User: How does this nanobody sit on its target, ribosomal protein L7/L12 from Streptomyces?

Target: MSDEESTDYYTLLCDDPSHEVMLVNCGPREMDVILAVRKVTGHSLWHSRVLARQAPVTLLGGLCAYRAQSAVAVLQSAGARAEWRQEPEPGEHTAPSH

Starting nanobody: QVQLVESGGGLVQPGGSLRLSCAASGIIFRFNRAGWYRQAPGKQRELVARSYPDGSTTYADSVKGRFTISRDNDKSTVYLQMNSLKPEDTAVYYCNIRDYGTPGGNAEDSWGQGTQVTVSS

Co-folded model of the target and the binder:
């Protein structure tokens, strides 16, 4: 059972899991950023390298704000430019018509 | 690339149950938001349920306690168990997946073709 399942009151304040993390660019320490991407996403090293080289790219979603902020902090510590935001709703007008 | 196939819809009497399935291909399934939406004739499409990568879920107020979203990462499939069905649940149900973490992919929403659920006596 994960501690971030957030059964305490502070994680109940995180009942809006609608935030995303974007890697804007890796900056000068690409390998450190690839390792940070692996740490925050849980992907293999290979997949993390592919993602990092796609920047700007959305790495994660479905997060409470504090977890998105934490992931951004890990990426920034590795030298990356990273941001977090509210995820968009699916477009009602772009959904298939029936 | 990403293909979604819904199934499990049908005609059922009030109080009955149905289980919808959405099989996904072309993505690393466990790193996405999966959800079910529905659209009744003459109404806007509305969220029914969402499942997030960390296991958290959200539900529309009108279905809480009756519907359960779940996922099976090994089968790349998301389910909607619908119990205690009411005529108001009659709609086309659509699967939606937002892919965050597939290498080479975009953070875009994919939709299925829809499956009809009709609750009628």
């Amino acid at each position: 059972m994960s501690d971030e399942e957030s059964t305490d009151y502070y994680t109940l304040l995180c009942d809006d899991p609608s935030h995303e993390v974007m890697l804007v660019n890796c900056g000068p320490r690409e390998m450190d950023v690839i390792l940070a991407v692996r740490k925050v996403t849980g992907h293999s090293l290979w997949h993390s390298r592919v993602l990092a080289r796609q920047a700007p790219v959305t790495l994660l979603g479905g997060l409470c704000a504090y977890r998105a902020q934490s992931a951004v902090a890990v990426l920034q510590s590795a030298g990356a430019r990273a941001e977090w935001r509210q995820e968009p709703e699916p477009g009602e007008h772009t959904a298939p018509s029936h | 690339q990403v293909q979604l196939v819904e199934s499990g819809g049908g005609l059922v009497q009030p109080g009955g149950s149905l289980r919808l399935s959405c099989a996904a291909s072309g993505i690393i399934f466990r790193f996405n938001r999966a959800g079910w939406y529905r659209q009744a004739p003459g109404k806007q499409r509305e969220l029914v349920a969402r499942s997030y990568p960390d296991g958290s879920t959200t539900y529309a107020d009108s279905v809480k306690g009756r519907f359960t979203i779940s996922r099976d990462n090994d089968k790349s499939t998301v389910y909607l168990q619908m119990n205690s069905l009411k005529p108001e649940d009659t709609a086309v149900y659509y699967c939606n997946i937002r892919d965050y973490g597939t290498p080479g992919g975009n953070a875009e929403d994919s939709w299925g073709q829809g499956t009809q659920v009709t609750v009628s006596s």

Advisor: All structures are computer models, and binding effects are predicted from them rather than measured. Numbering runs sequentially along each chain.

The binder's CDR3 loop stretches from the target's helical His47 and Leu51 to its strand residues Thr58, Leu60 and Gly61. Binder Arg33, Arg50 and Arg98 form salt bridges with target Glu87, Glu89 and Glu20, respectively, while framework aromatics rest on target Pro90.

User: What does G101Y+A107G do in CDR3?

Advisor: It is computed to be unfavorable. Binder Gly101 had a backbone hydrogen bond to target His43, and Ala107 touched target Thr58. The variant has no reliable pose, leaving the cause unclear.

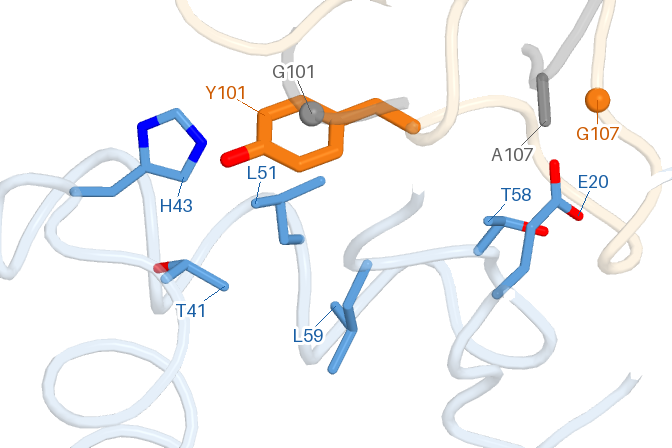
G101Y+A107G laid onto the earlier pose near target His43 and Thr58, with old side chains gray, new ones orange and target residues blue. Throughout, dashed lines are the polar contacts of just the one model drawn; the text counts only contacts that most of the models share.

User: And F31E+T102I, in CDR1 and CDR3?

Advisor: Computed binding goes down. Binder Phe31 lay against target His43, while Thr102 grazed Leu51 and Gln54. Losing the ring may matter, but no dependable pose emerges.

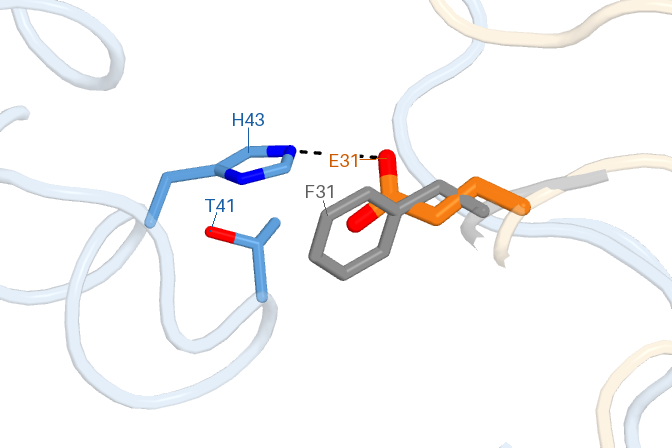
F31E beside target Thr41 and His43.

User: What about Y100H+P103Q in CDR3?

Advisor: The predicted effect is negative. Histidine keeps the tyrosine's hydrogen bond to target Glu87 but loses Glu20 and Leu60. Glutamine gives up the proline's contacts with target His47, Val50 and Leu51. Both changes plausibly cost nonpolar packing.

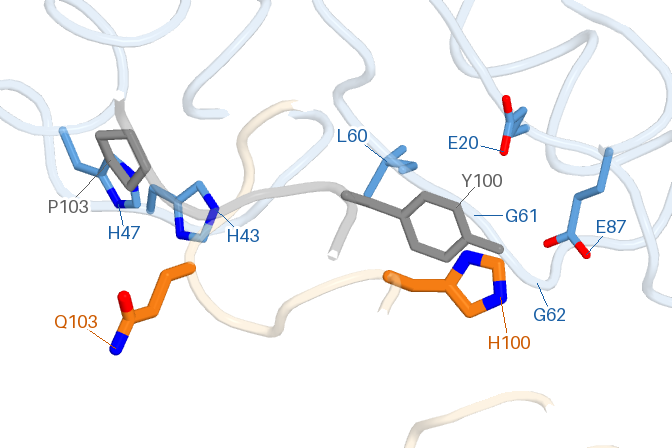
Y100H+P103Q with target His47, Leu60 and Glu87.

User: How does N106R fare in CDR3?

Advisor: It is expected to hurt. Binder Asn106 has no stable contact to lose, and the variant's placement is uncertain, so contacts offer no explanation.

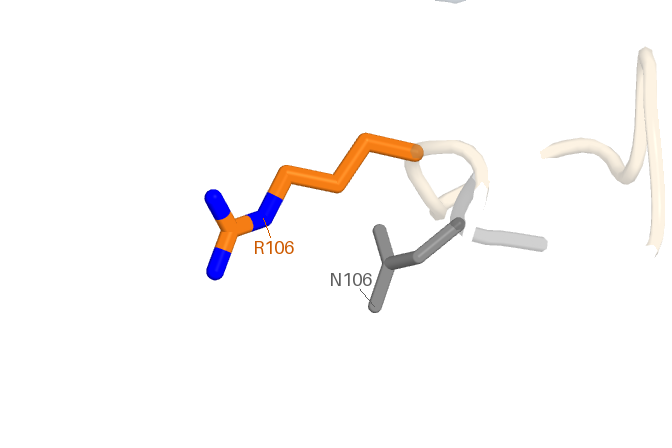
N106R, with no target residue close enough to draw.

User: And T58I+D99Q, in CDR2 and CDR3?

Advisor: Computed binding goes up, making this the parent sequence. Neither original residue held the target, but binder Ile58 now meets Pro17, a good nonpolar match. Gln99 stays free. Binder Gly105 gains backbone hydrogen bonds with target Pro56 and Thr58, while Gly101 leaves His43. Either mutation could be responsible.

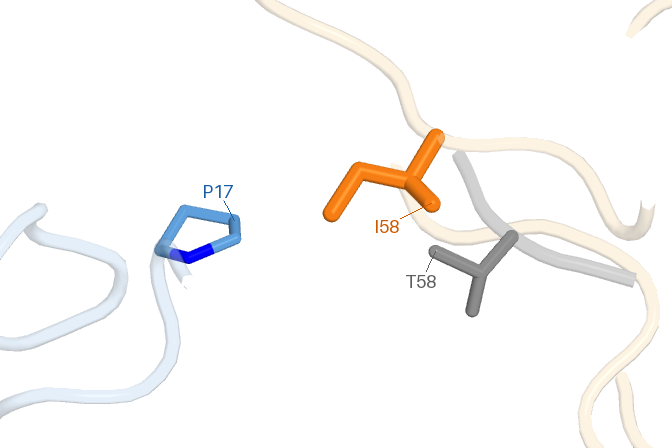
T58I beside target Pro17.

User: What does N106R do in this background?

Advisor: The variant is less likely to bind, by the model. Binder Asn106 now hydrogen-bonds to target Arg85, which arginine only brushes, perhaps because like charges repel. Binder Gly105 also loses its backbone pairing with target Thr58.

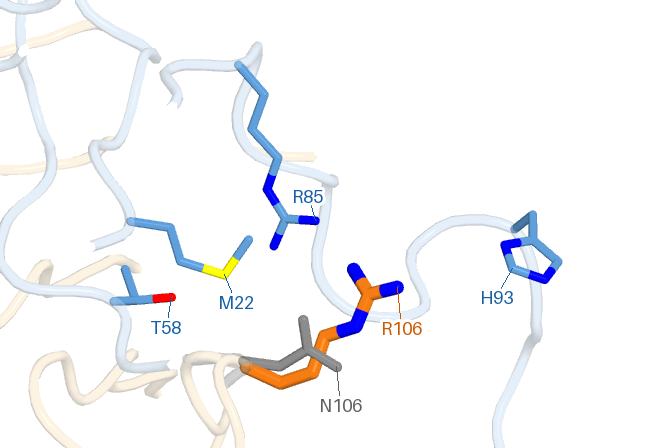
N106R near target Thr58 and Arg85.

User: What about I58V+R98Y?

Advisor: The pair is computed to be unfavorable. The shorter valine loses target Pro17. In CDR3, tyrosine hydrogen-bonds to target Glu20 but cannot replace Arg98's salt bridges with Glu20 and Glu87. Both losses may contribute.

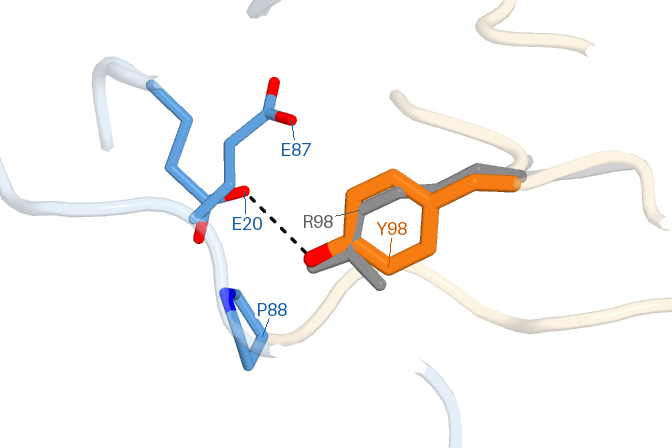
R98Y with target Glu20, Glu87 and Pro88.

User: And G101F+G105A in CDR3?

Advisor: The predicted effect is negative. Phenylalanine reaches target His43, Leu51 and Leu59, but both positions lose their backbone pairing with target Thr58, and position 105 also releases Pro56. The added packing apparently fails to compensate.

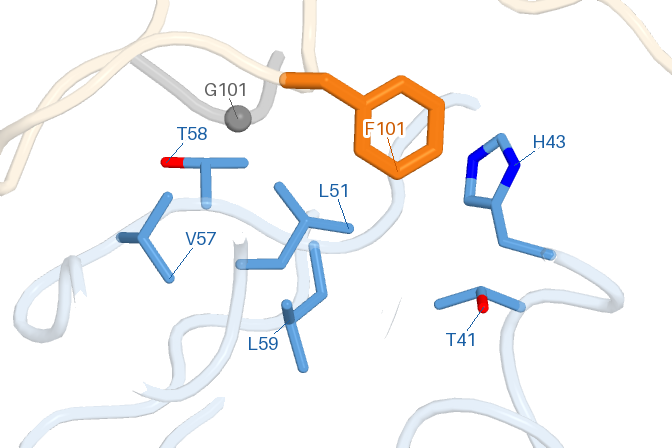
G101F among target His43, Leu51, Thr58 and Leu59.

User: How about T102L+E108R in CDR3?

Advisor: This is expected to help, and it becomes the parent sequence. Binder Thr102 skimmed target Val57; leucine also skims Gln54 and Pro56. Position 108 makes no lasting contact either way. Binder Tyr52 trades target Pro17 for Gly61 and a Glu87 hydrogen bond, and Tyr100 gains target Thr58. The benefit may be indirect, or reflect added positive charge against an acidic target.

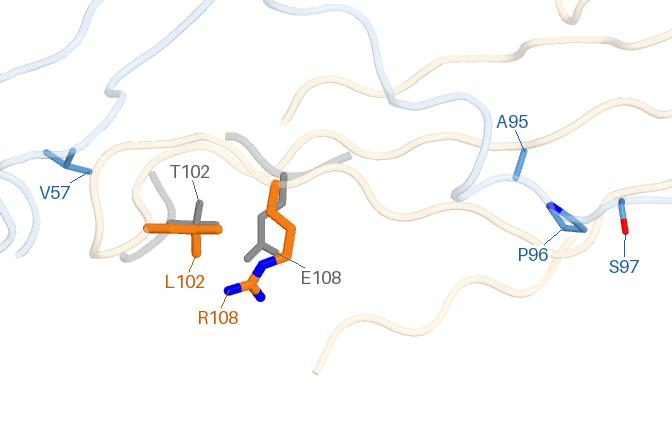
T102L+E108R with target Val57, Ala95 and Pro96.

User: And N106R on this parent sequence?

Advisor: Computed binding drops. The hydrogen bond to target Arg85 disappears, and binder Tyr52 loses Gly61 and Glu87. Since arginine also fared worse before that bond existed, its bulk or charge may itself be unsuitable.

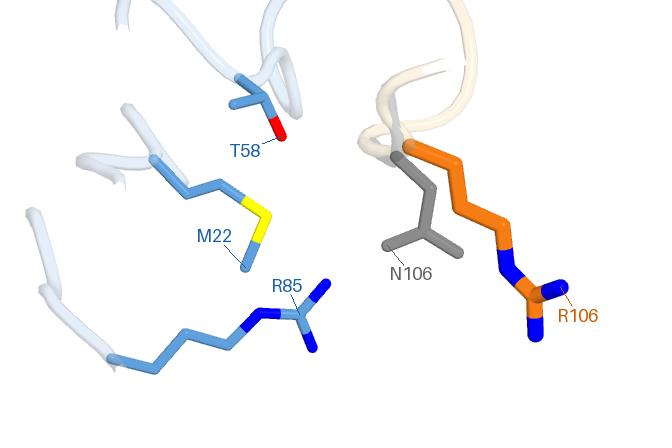
N106R near target Met22, Thr58 and Arg85.

User: What does L102T+G104E do in CDR3?

Advisor: It is computed to be strongly unfavorable. Both positions touch the target only lightly before and after, moving from Pro56 toward the helix around Gln54. Binder Gly105 loses its bond to Pro56, and Tyr100 leaves target Thr58. Replacing glycine may distort the loop, though the reversion could contribute.

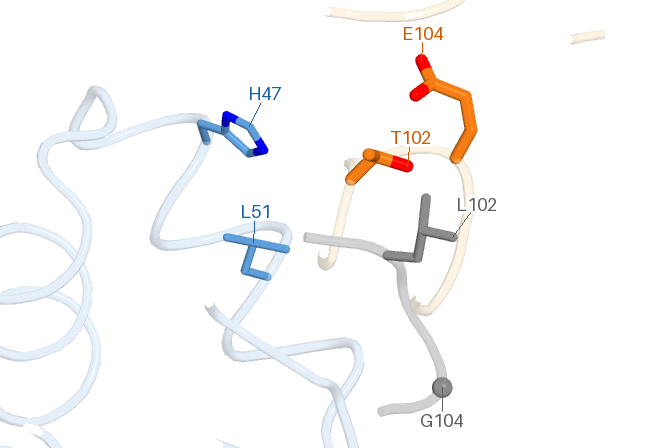
L102T+G104E near target His47 and Leu51, with the old binder laid onto the new pose.

User: And G101V+G104R?

Advisor: The model finds this far less likely to bind. Binder Gly101 paired with target Thr58's backbone, and Gly104 grazed Pro56. No trustworthy pose results; the loop may need glycine's flexibility at either position.

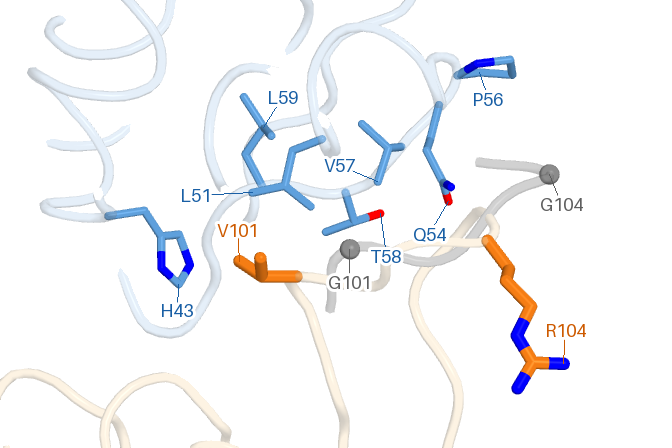
G101V+G104R near target Gln54, Pro56 and Thr58.

User: What about R50T in CDR2?

Advisor: It is expected to hurt. Short, neutral threonine loses the salt bridge to target Glu89 and forms nothing in its place, suggesting that this charge pair matters.

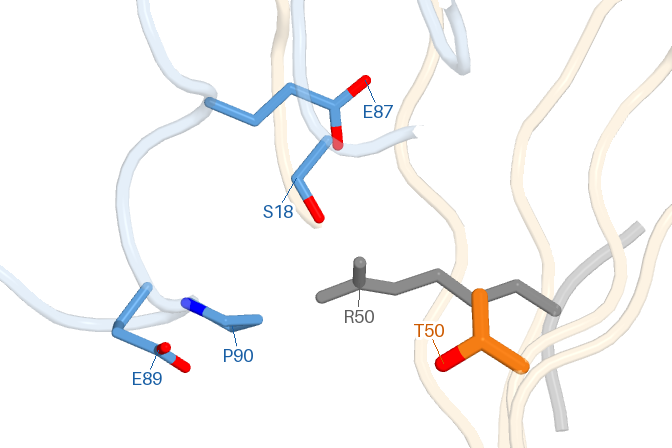
R50T near target Glu87 and Glu89.

User: And G105A alone?

Advisor: The predicted effect is negative. Alanine keeps a hydrogen bond to target Thr58 but loses the backbone pairing with both Pro56 and Thr58. Even a methyl group seems to disturb the fit against this strand.

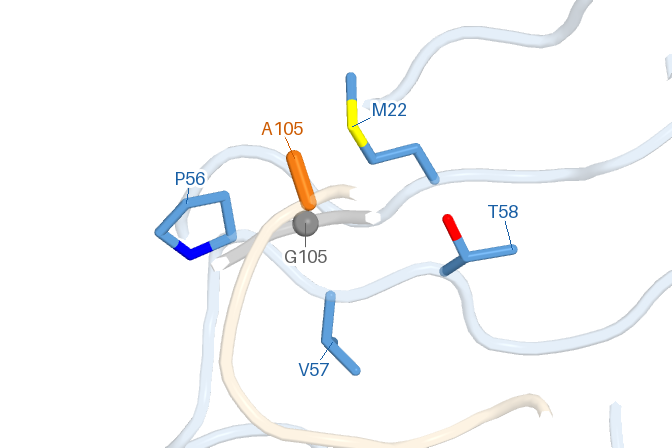
G105A beside target Pro56, Val57 and Thr58.

User: How does Y52T fare in CDR2?

Advisor: Computed binding rises sharply, and this becomes the parent sequence. Tyrosine lay against target Gly61, Gly62 and Glu87, hydrogen-bonding to the last; threonine sits against Pro17 and Gly62. Binder Phe31, Ser56 and Tyr100 gain packing with target Gly42, Pro17 and Glu87, respectively. The smaller residue probably lets its neighbors settle, outweighing lost hydrogen bonds, including binder Gly105's to Pro56 and Asn106's to Arg85.

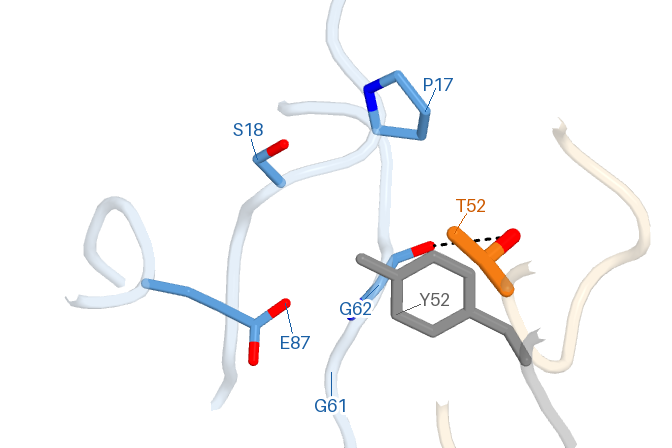
Y52T with target Pro17, Gly62 and Glu87.

User: And G105F+D109R in CDR3?

Advisor: The predicted effect is strongly negative, and the pose shifts. Phenylalanine contacts target Met22, Val24 and Pro56 but abandons glycine's bonds to Thr58. Arg109 keeps the aspartate's contact with target Pro90 and bonds to Pro88's backbone, which binder Arg98 releases. Bulk at 105 is a plausible cause, though not isolated here.

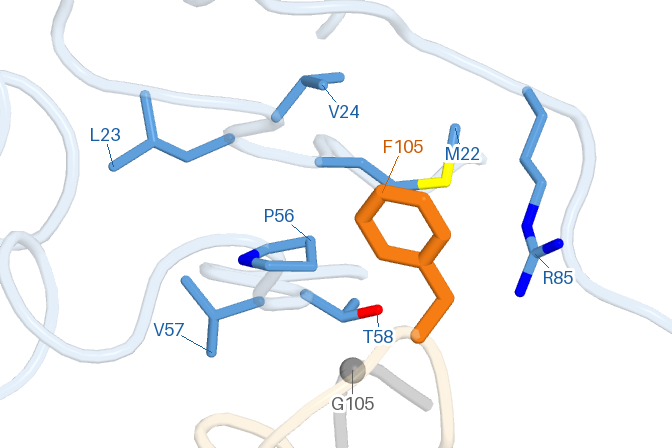
G105F among target Met22, Val24, Pro56 and Thr58.

User: Which design comes out best overall?

Advisor: The one carrying Y52T+T58I+D99Q+T102L+E108R, which has a confidently modelled interface and is predicted to bind far better than the start.

Final nanobody: QVQLVESGGGLVQPGGSLRLSCAASGIIFRFNRAGWYRQAPGKQRELVARSTPDGSTIYADSVKGRFTISRDNDKSTVYLQMNSLKPEDTAVYYCNIRQYGLPGGNARDSWGQGTQVTVSS

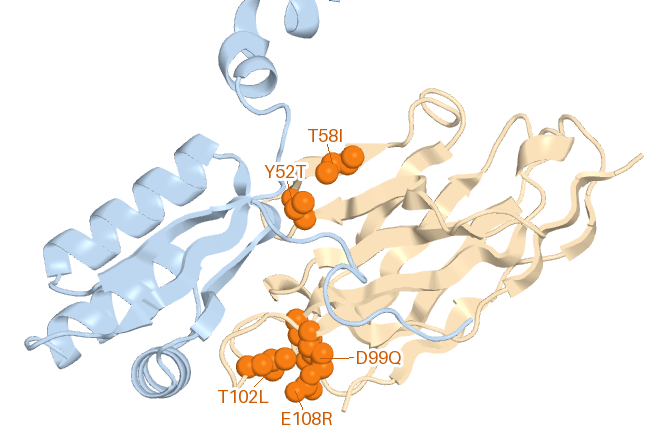
The final complex, with the target pale blue, the binder pale orange and side chains that differ from the start as orange spheres.

User: What does this target want from a binder?

Advisor: The predictions favor backbone pairing with target Thr58 through binder Gly101 and Gly105, with Tyr100 spanning target Thr58, Leu60, Gly61 and Glu87. Around target Pro17, they favor compact threonine at binder position 52 and nonpolar isoleucine at 58.

Charges should be complementary: binder Arg33 and Arg98 meet target Glu87, Arg50 meets Glu89, and Asp54 meets Arg67. Binder Phe31 covers target His43, and Tyr37 and Trp111 rest on Pro90.

The predictions argue against removing Arg50, placing arginine at 106, or enlarging Gly105. Replacing Gly101 or Gly104 also looks risky, though that evidence comes only from paired mutations.